A leucine set between two prolines marked the binding site on the target, a bacterial NUDIX domain-containing protein. Its loop lay among others bearing prolines, aspartates and hydrophobic side chains, and a helical minibinder of 65 residues was modelled against this surface.

Target sequence: MNEPAAKPVRDSHCSSCGAAFATAGWPRTCPSCGTTAYRNPLPVAVALLPVRDAQGTGLTVITRTNDPLPGGIALPGGFVDGAETWQHAVVRELREETGITARQQDVRLVDARSSPDGHLLLFGLLPEHAAAGLPPSAPTDETAGRHTLRAAADLCFPLHTAVVRNWFAGRYS

Starting binder sequence: HYYVDYFFNEDGTLKQALAEALKRRLARKDPELYEQFLAAIAEGPESPDPKEDLFRRIHEKYVSF

Here is the predicted structure of the unmutated complex.
């Protein structure tokens, strides 16, 4: 039986045995092997790193190079791996995207927000760093560069914008 | 109208940083959806019912992680 090729659909097949699911909904039970699949929210770690220089204190932000929203200005962050704590993910993503090293023990949870598609964003505040001590800003595989945001502004993700506005308003003291 | 409110501020102005990043991606990847997006943001946040599904589809495909 020949059918036209269909576009890939996320989670259309059982991850255990490869059989196609017949229905859309969650949870799903594989008709072939009986495995039940769930769609859990994915945690996202987001770093708030204050940086101080002679002009005052601002927040570290990056210019994105990858989907979604390449070219957009955002806070450093990314998915939490199943084998790490969310605090570790904060400092790992910070280092990967900006070159800045921080200790996971110093991460403080200051906000948590759900995205429309059900991801859970965890905003970790780090102790202020002095600008003079930072490595040079350089492109990475995931970013075109980093800079210091000096006042509340729109970022490409509205949930980041909300948290940045709160930080500049002093709400995370 | 969650998705209309996702793209517009409370004062009815467009969230410009989101929109500009998204325009760059849509113009390259999905010209028909790009034109629909431009028309919808030009209308503004009023009459949100017809725009809500459009903005949801754009968010799911191009904004969601």
């Amino acid at each position: 039986m020949n059918e036209p090729a269909a576009k890939p659909v996320r989670d259309s097949h059982c991850s255990s045995c490869g059989a196609a699911f017949a229905t859309a909904g969650w949870p799903r039970t594989c008709p072939s092997c009986g495995t039940t699949a769930y769609r859990n929210p994915l945690p996202v770690a987001v770093a708030l790193l204050p940086v101080r220089d002679a002009q005052g204190t601002g927040l570290t932000v990056i210019t994105r190079t990858n989907d979604p929203l390449p070219g957009g200005i955002a806070l450093p962050g990314g998915f939490v791996d199943g084998a790490e704590t969310w605090q570790h993910a904060v400092v790992r993503e910070l280092r990967e995207e900006t070159g800045i090293t921080a200790r996971q023990q110093d991460v403080r949870l200051v906000d948590a927000r759900s995205s429309p598609d059900g991801h859970l964003l965890l905003f970790g505040l780090l102790p202020e760093h002095a600008a003079a001590g930072l490595p040079p800003s350089a492109p990475t595989d995931e970013t075109a560069g980093r800079h210091t945001l000096r006042a509340a502004a729109d970022l490409c993700f509205p949930l980041h914008t909300a948290v940045v506005r709160n930080w500049f308003a002093g709400r995370y003291s | 109208h969650y998705y209309v409110d996702y793209f517009f501020n409370e004062d009815g102005t467009l969230k410009q940083a989101l929109a500009e990043a998204l325009k760059r991606r849509l113009a390259r990847k999905d010209p028909e959806l790009y034109e629909q997006f431009l028309a919808a943001i030009a209308e503004g946040p009023e009459s949100p019912d017809p725009k809500e599904d459009l903005f949801r589809r754009i968010h799911e495909k191009y904004v969601s992680f």

All structures and binding effects described here were computed rather than measured. Each replacement was made on the baseline, meaning the best design up to that trial, and compared with it. Target residues are always labelled as such, and all others belong to the binder.

In the starting model, L18, A21 and L22 of helix 2 and V63 of helix 4 gathered around target L69. Y2, Y3 and Y6 of helix 1 lay against target P116, while Y6, K15 and L18 met target P158. At the C terminus, S64 hydrogen-bonded to target D117, and F65 rested among target P68, F79, H119 and F157.

## Trial 1: A17->G

With A17->G adopted, the target was predicted to be held about equally tightly. In helix 2, A17 had rested on target D154 and L155, whereas glycine only grazed these residues and target C156. R24 gained a hydrogen bond to the backbone of target P70, and L18 left target L69. Gains and losses may have cancelled, and the baseline was kept.

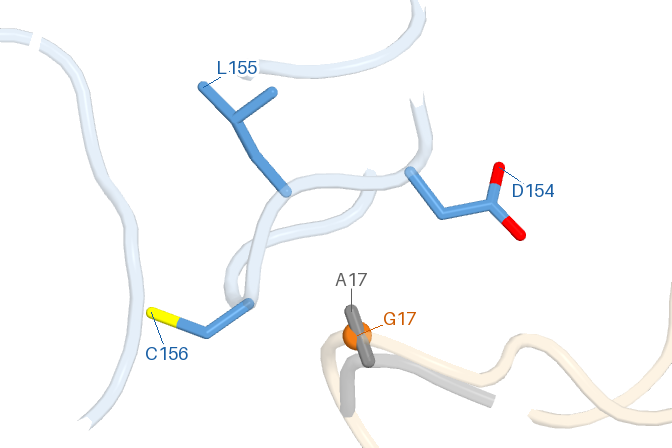
A17->G beside target D154, L155 and C156, with the old side chain in gray, the new residue in orange and target residues in blue. In every panel, a dashed line is a polar contact in that particular model; the text counts only contacts that most of the models share.

## Trial 2: N9->R

The N9->R variant was predicted to bind less strongly. N9, in a loop, had made no lasting contact with the target, and the variant could not be placed reliably. Repulsion from target R165 was one possible cause, although the uncertain pose could not establish it. Asparagine was retained.

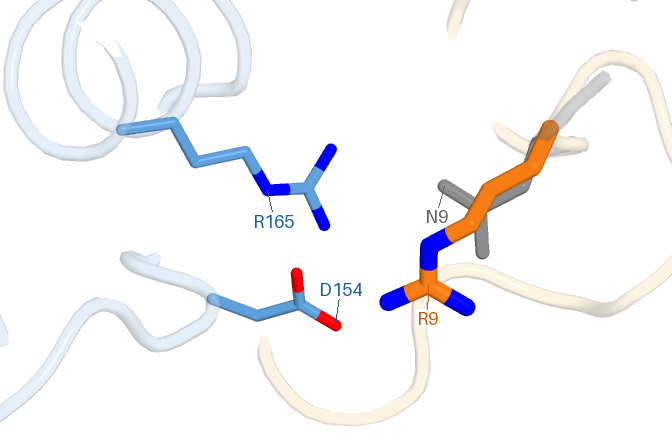
N9->R, with the variant superimposed on the baseline pose, shown with target D154 and R165.

## Trial 3: R25->T

Of the baseline and the R25->T variant, the better predicted binder was the variant, by a wide margin. R25 in helix 2 had formed a salt bridge with target D67 and leaned on target P70. The shorter threonine only brushed target L69 and P70, and L18 lost its contact with target L69, but K29, one helical turn along, took over the salt bridge. The aspartate was plausibly better served from position 29 once the long arginine was out of the way. This variant became the baseline.

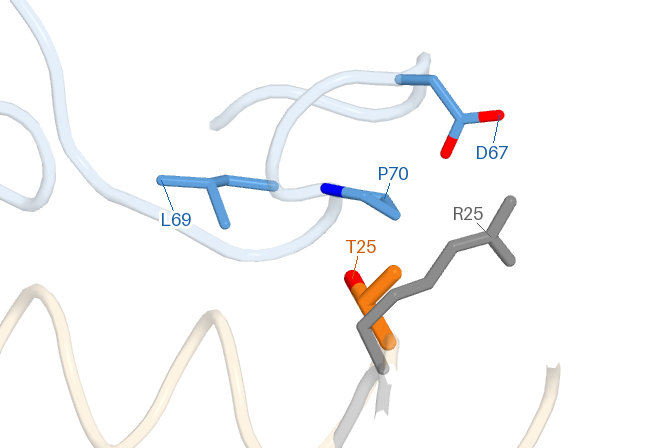
R25->T with target D67, L69 and P70.

## Trial 4: Y62->K

With Y62->K, predicted binding deteriorated sharply relative to the baseline. Y62 in helix 4 had made only glancing contact with target P68 and L69, and the lysine variant yielded no dependable binding pose. So little direct contact did not explain so large a loss, and the tyrosine may instead have supported the binder's own structure. The replacement was dropped.

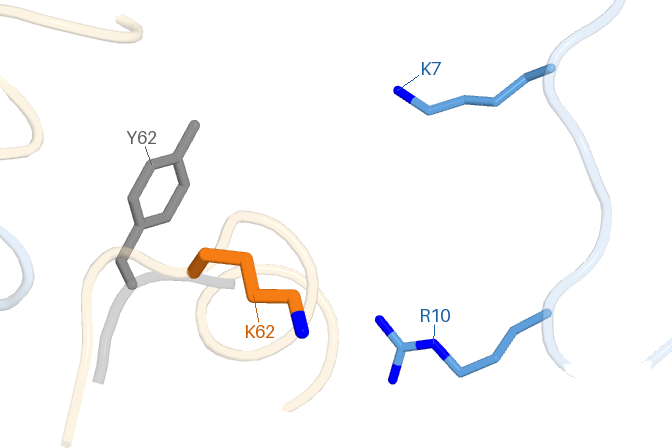
Y62->K with target K7 and R10.

## Trial 5: A17->G

A17->G was evaluated again, now alongside T25, and the result was a tighter predicted binder than the baseline. As before, glycine gave up close packing on target D154 and L155. This time the backbone of Q16 gained a hydrogen bond to target D154 and S64 settled against target D117, while F65 left target V44. Removing the methyl group may have let the neighbouring backbone approach the aspartate in this background. G17 was carried forward, showing that a replacement's value can depend on the rest of the sequence.

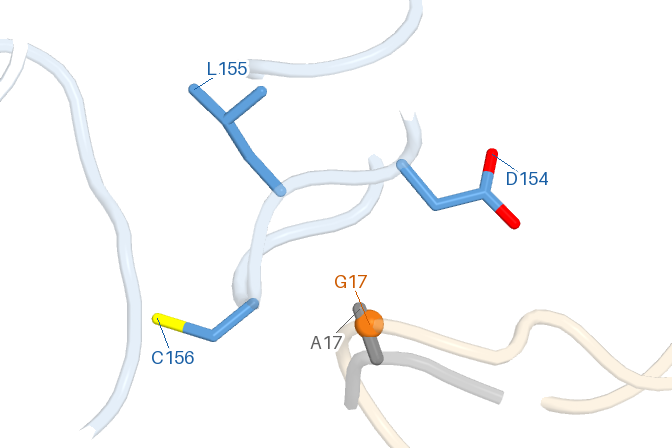
A17->G with target D154, L155 and C156.

## Trial 6: Y2->P

On adoption of Y2->P, the target was expected to be held more tightly. Y2, at the start of helix 1, had lain against target P116, which the proline scarcely reached. H59 also lost its packing against target P116, and S64 its packing against target D117. These losses did not explain the gain, although proline is often well accommodated in the first turn of a helix. P2 joined the baseline.

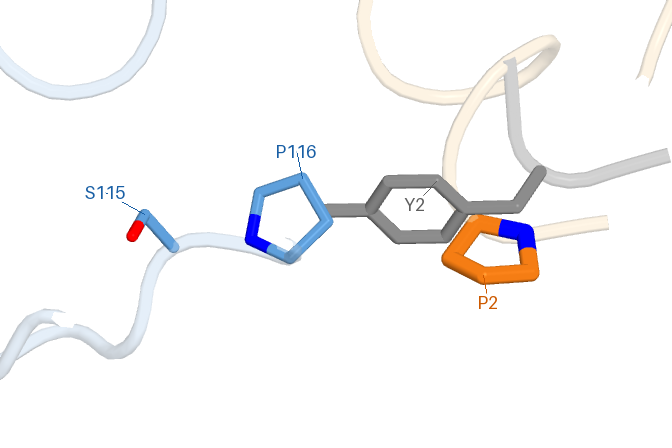
Y2->P with target S115 and P116.

## Trial 7: A21->M

The A21->M variant was predicted to bind far less strongly. A21 in helix 2 had sat directly on target L69, and methionine extended this contact to target G71 and G72. However, R24 lost its hydrogen bond to the backbone of target G71, V63 left target L69, and the Y3 hydrogen bond moved from the backbone of target P116 to that of target D117. The larger side chain appeared to act as a wedge that displaced other contacts. Alanine was kept.

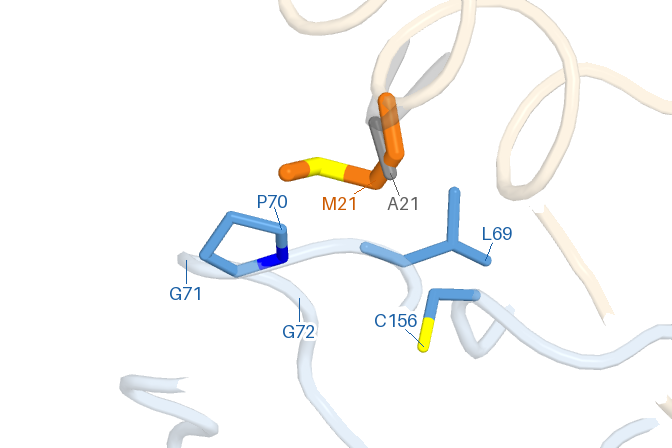
A21->M with target L69, P70, G71, G72 and C156.

## Trial 8: L14->H

Of the baseline and the L14->H variant, neither was clearly the better predicted binder. This loop position made no persistent target contact with either side chain, which probably accounted for its tolerance. Q16 gained packing against target D154 without evident benefit, and the baseline stood.

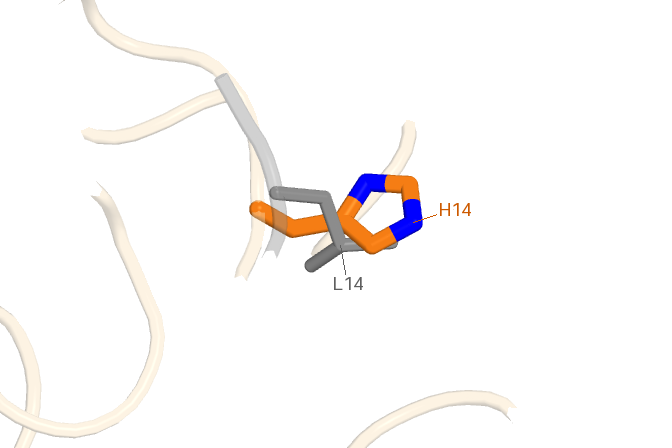
L14->H, with no target residue near enough to be drawn.

## Trial 9: V63->W

With V63->W, computed binding fell far below that of the baseline. V63 in helix 4 had rested on target L69, and tryptophan also reached target P68 and F157. The adjacent tail rearranged: S64 lost its hydrogen bond to target D117, and F65 traded target P68 for target V44 and H119, with its backbone now bonded to target D117. The indole probably competed for the surface that F65 had occupied. Valine was retained.

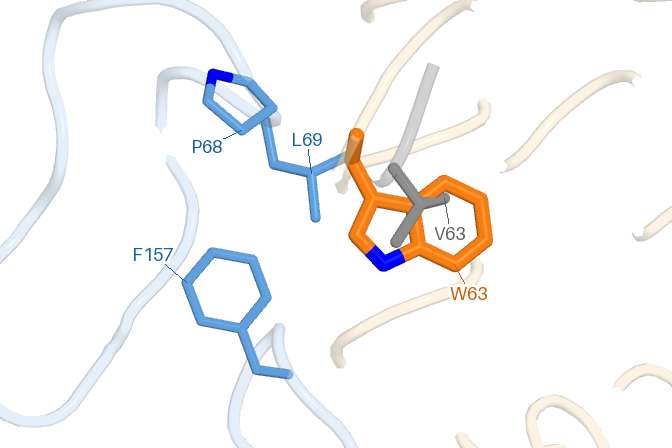
V63->W with target P68, L69 and F157.

## Trial 10: L14->P

Evaluation of L14->P gave a predicted binder about as tight as the baseline. Like leucine and histidine, proline formed no stable target contact from this loop, and the only addition was F65 packing against target R64. The loop seemed to tolerate a constrained backbone, but the replacement was not carried forward.

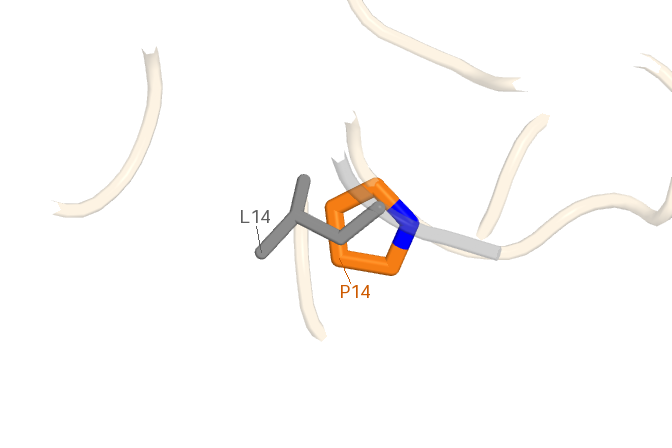
L14->P, with no target residue within drawing distance.

## Trial 11: K29->A

Had K29->A been adopted, the target would have been held more weakly, according to the prediction. Alanine removed the salt bridge from this helix 2 position to target D67 and made no regular contact of its own. R28 paired with the aspartate instead, apparently without making up the loss. S64 also exchanged its hydrogen bond to target D117 for one from its backbone to target H119. Lysine stayed.

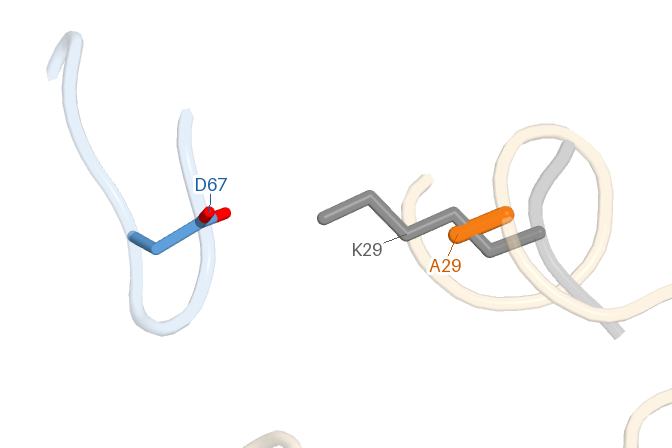
K29->A with target D67.

## Trial 12: K29->E

The K29->E variant was modelled as binding less strongly. Glutamate could not pair with the like-charged target D67, and no substitute salt bridge appeared. S64 again switched from target D117 to target H119. Since both neutral and acidic replacements were unfavourable, loss of the positive charge was the simplest shared explanation. The baseline was unchanged.

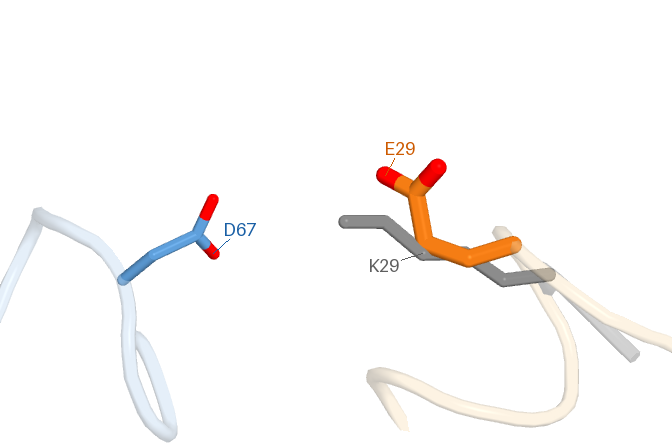
K29->E with target D67.

## Trial 13: T25->R

Between the baseline and the T25->R variant, the baseline was by far the better predicted binder. Where threonine had only skimmed the target loop, the restored arginine regained its salt bridge with target D67 and its packing against target P70. K29 lost its own salt bridge, and R24 lost its hydrogen bond to the backbone of target G71. Y3 shifted as it had with A21->M, suggesting that bulk on this face of helix 2 disturbed the whole pose. Threonine was kept.

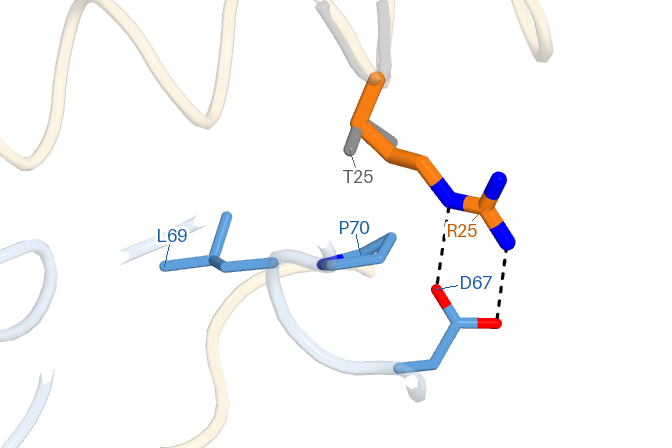
T25->R with target D67, L69 and P70.

## Trial 14: Y62->F

With Y62->F, modelled binding declined relative to the baseline. Phenylalanine kept the same marginal contact with target P68 and L69, but S64 lost its hydrogen bond to target D117, and new contacts from Y3, H59 and F65 did not appear to compensate. The tyrosine hydroxyl may have helped to position the end of helix 4. Y62 was retained.

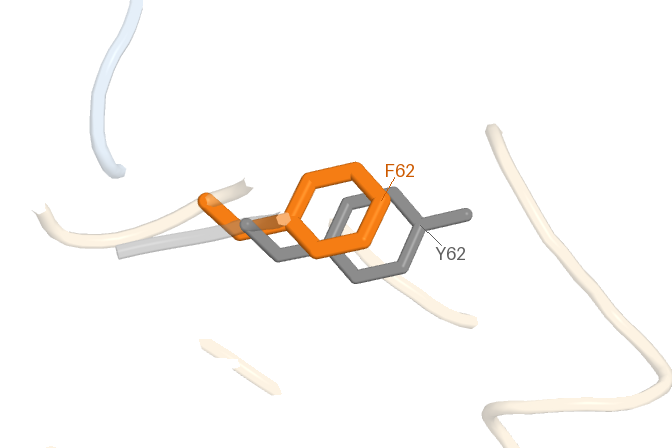
Y62->F, with no target residue close enough to be shown.

## Trial 15: N9->D

When N9->D was evaluated, the resulting binder was predicted to be about as tight as the baseline. N9 had lain at the limit of contact with target R165, and aspartate formed a salt bridge with it. An exposed ion pair often repays little more than the cost of displacing water, which may explain why the opposite charge added nothing although the like charge of N9->R had been unfavourable. The baseline was kept.

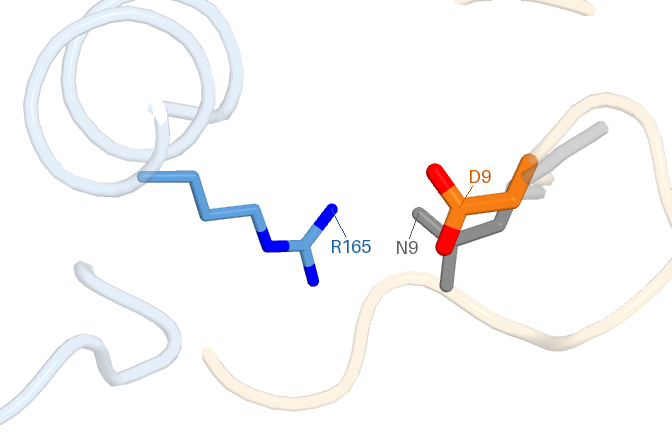
N9->D with target R165.

## Trial 16: S64->N

With S64->N in place, the target was expected to be held more weakly. Serine in the C-terminal tail had hydrogen-bonded to target D117, whereas asparagine bonded through its backbone to target H119. H59 picked up a hydrogen bond to target D117, seemingly an inadequate substitute. The short hydroxyl side chain probably matched the distance to the carboxylate better than the longer amide, and serine stayed.

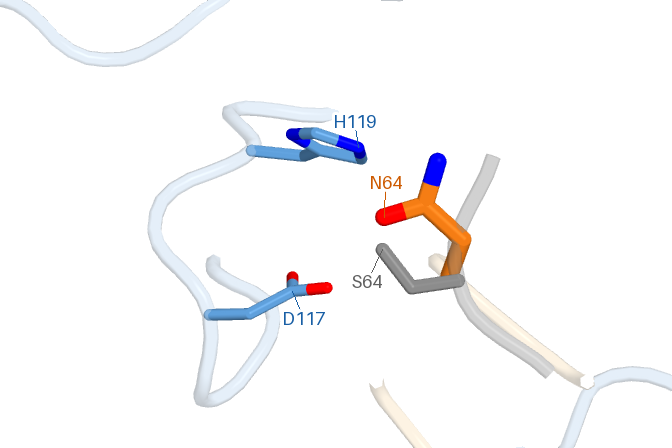
S64->N with target D117 and H119.

## Trial 17: Y6->W

The Y6->W variant was computed to bind less strongly. Y6 in helix 1 had spanned target P116 and P158. Tryptophan kept both and added target S115 and L159, while F65 gained target R64. The contacts did not account for the decline, though the larger ring may have fitted between the prolines with some strain. Tyrosine was kept.

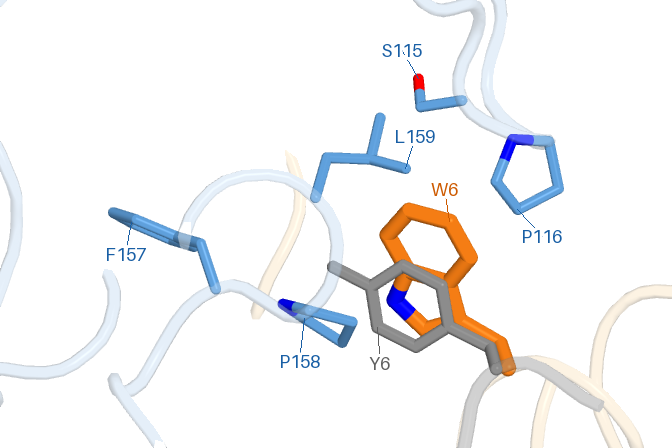
Y6->W with target S115, P116, F157, P158 and L159.

## Trial 18: Y62->E

Of the baseline and the Y62->E variant, the stronger predicted binder was the baseline. Glutamate, like tyrosine, hardly met target P68 and L69, yet L22 left target L69, S64 lost its hydrogen bond to target D117, and Y3 moved its hydrogen bond from the backbone of target P116 to that of target D117. Together with the lysine and phenylalanine variants, this suggested an indirect structural role for the whole tyrosine side chain. The replacement was set aside.

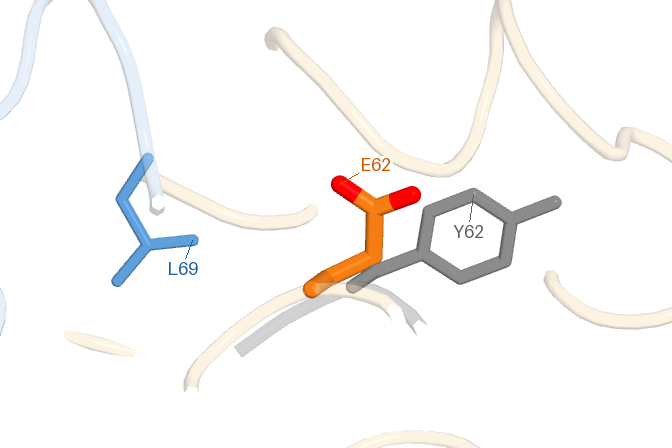
Y62->E with target L69.

## The best design and what the predictions favoured

The best design overall was Y2->P + A17->G + R25->T. It was predicted to bind far better than the starting design, and its interface was modelled with confidence.

Final binder sequence: HPYVDYFFNEDGTLKQGLAEALKRTLARKDPELYEQFLAAIAEGPESPDPKEDLFRRIHEKYVSF

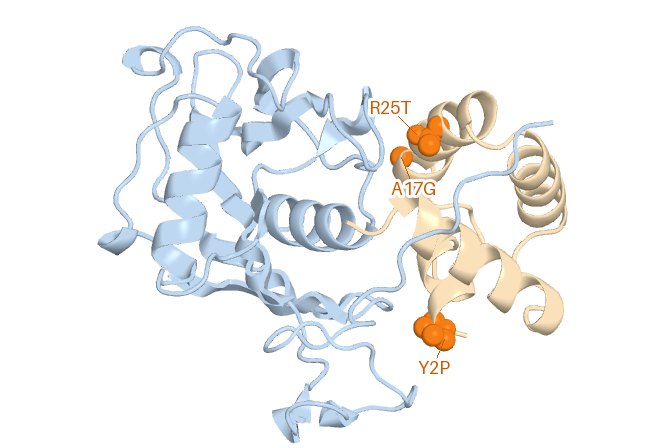
The whole final complex, with the target in pale blue, the binder in pale orange and the side chains that differ from the start as orange spheres.

The predictions favoured a close hydrophobic fit around target L69, supplied by A21, L22 and V63, with small side chains at positions 21 and 63. Tyrosines at positions 3 and 6 covered target P116, while Y6, K15 and L18 met target P158, and the aromatic F65 lay against target P68, F79 and F157. The preferred polar arrangement paired K29 with target D67, kept a short threonine at position 25, and preserved the hydrogen bonds from R24 to the backbone of target G71 and from S64 to target D117. Proline at position 2, tyrosine at position 62 and, once T25 was present, glycine at position 17 were favoured despite making little direct contact.

Position 14 tolerated both replacements tried, and an added salt bridge at position 9 brought no predicted gain. The predictions argued against arginine at position 9, removal of the positive charge at position 29, and replacement of Y62 or S64. They also disfavoured the bulkier side chains tried at positions 6, 21, 25 and 63, even though these touched more of the target.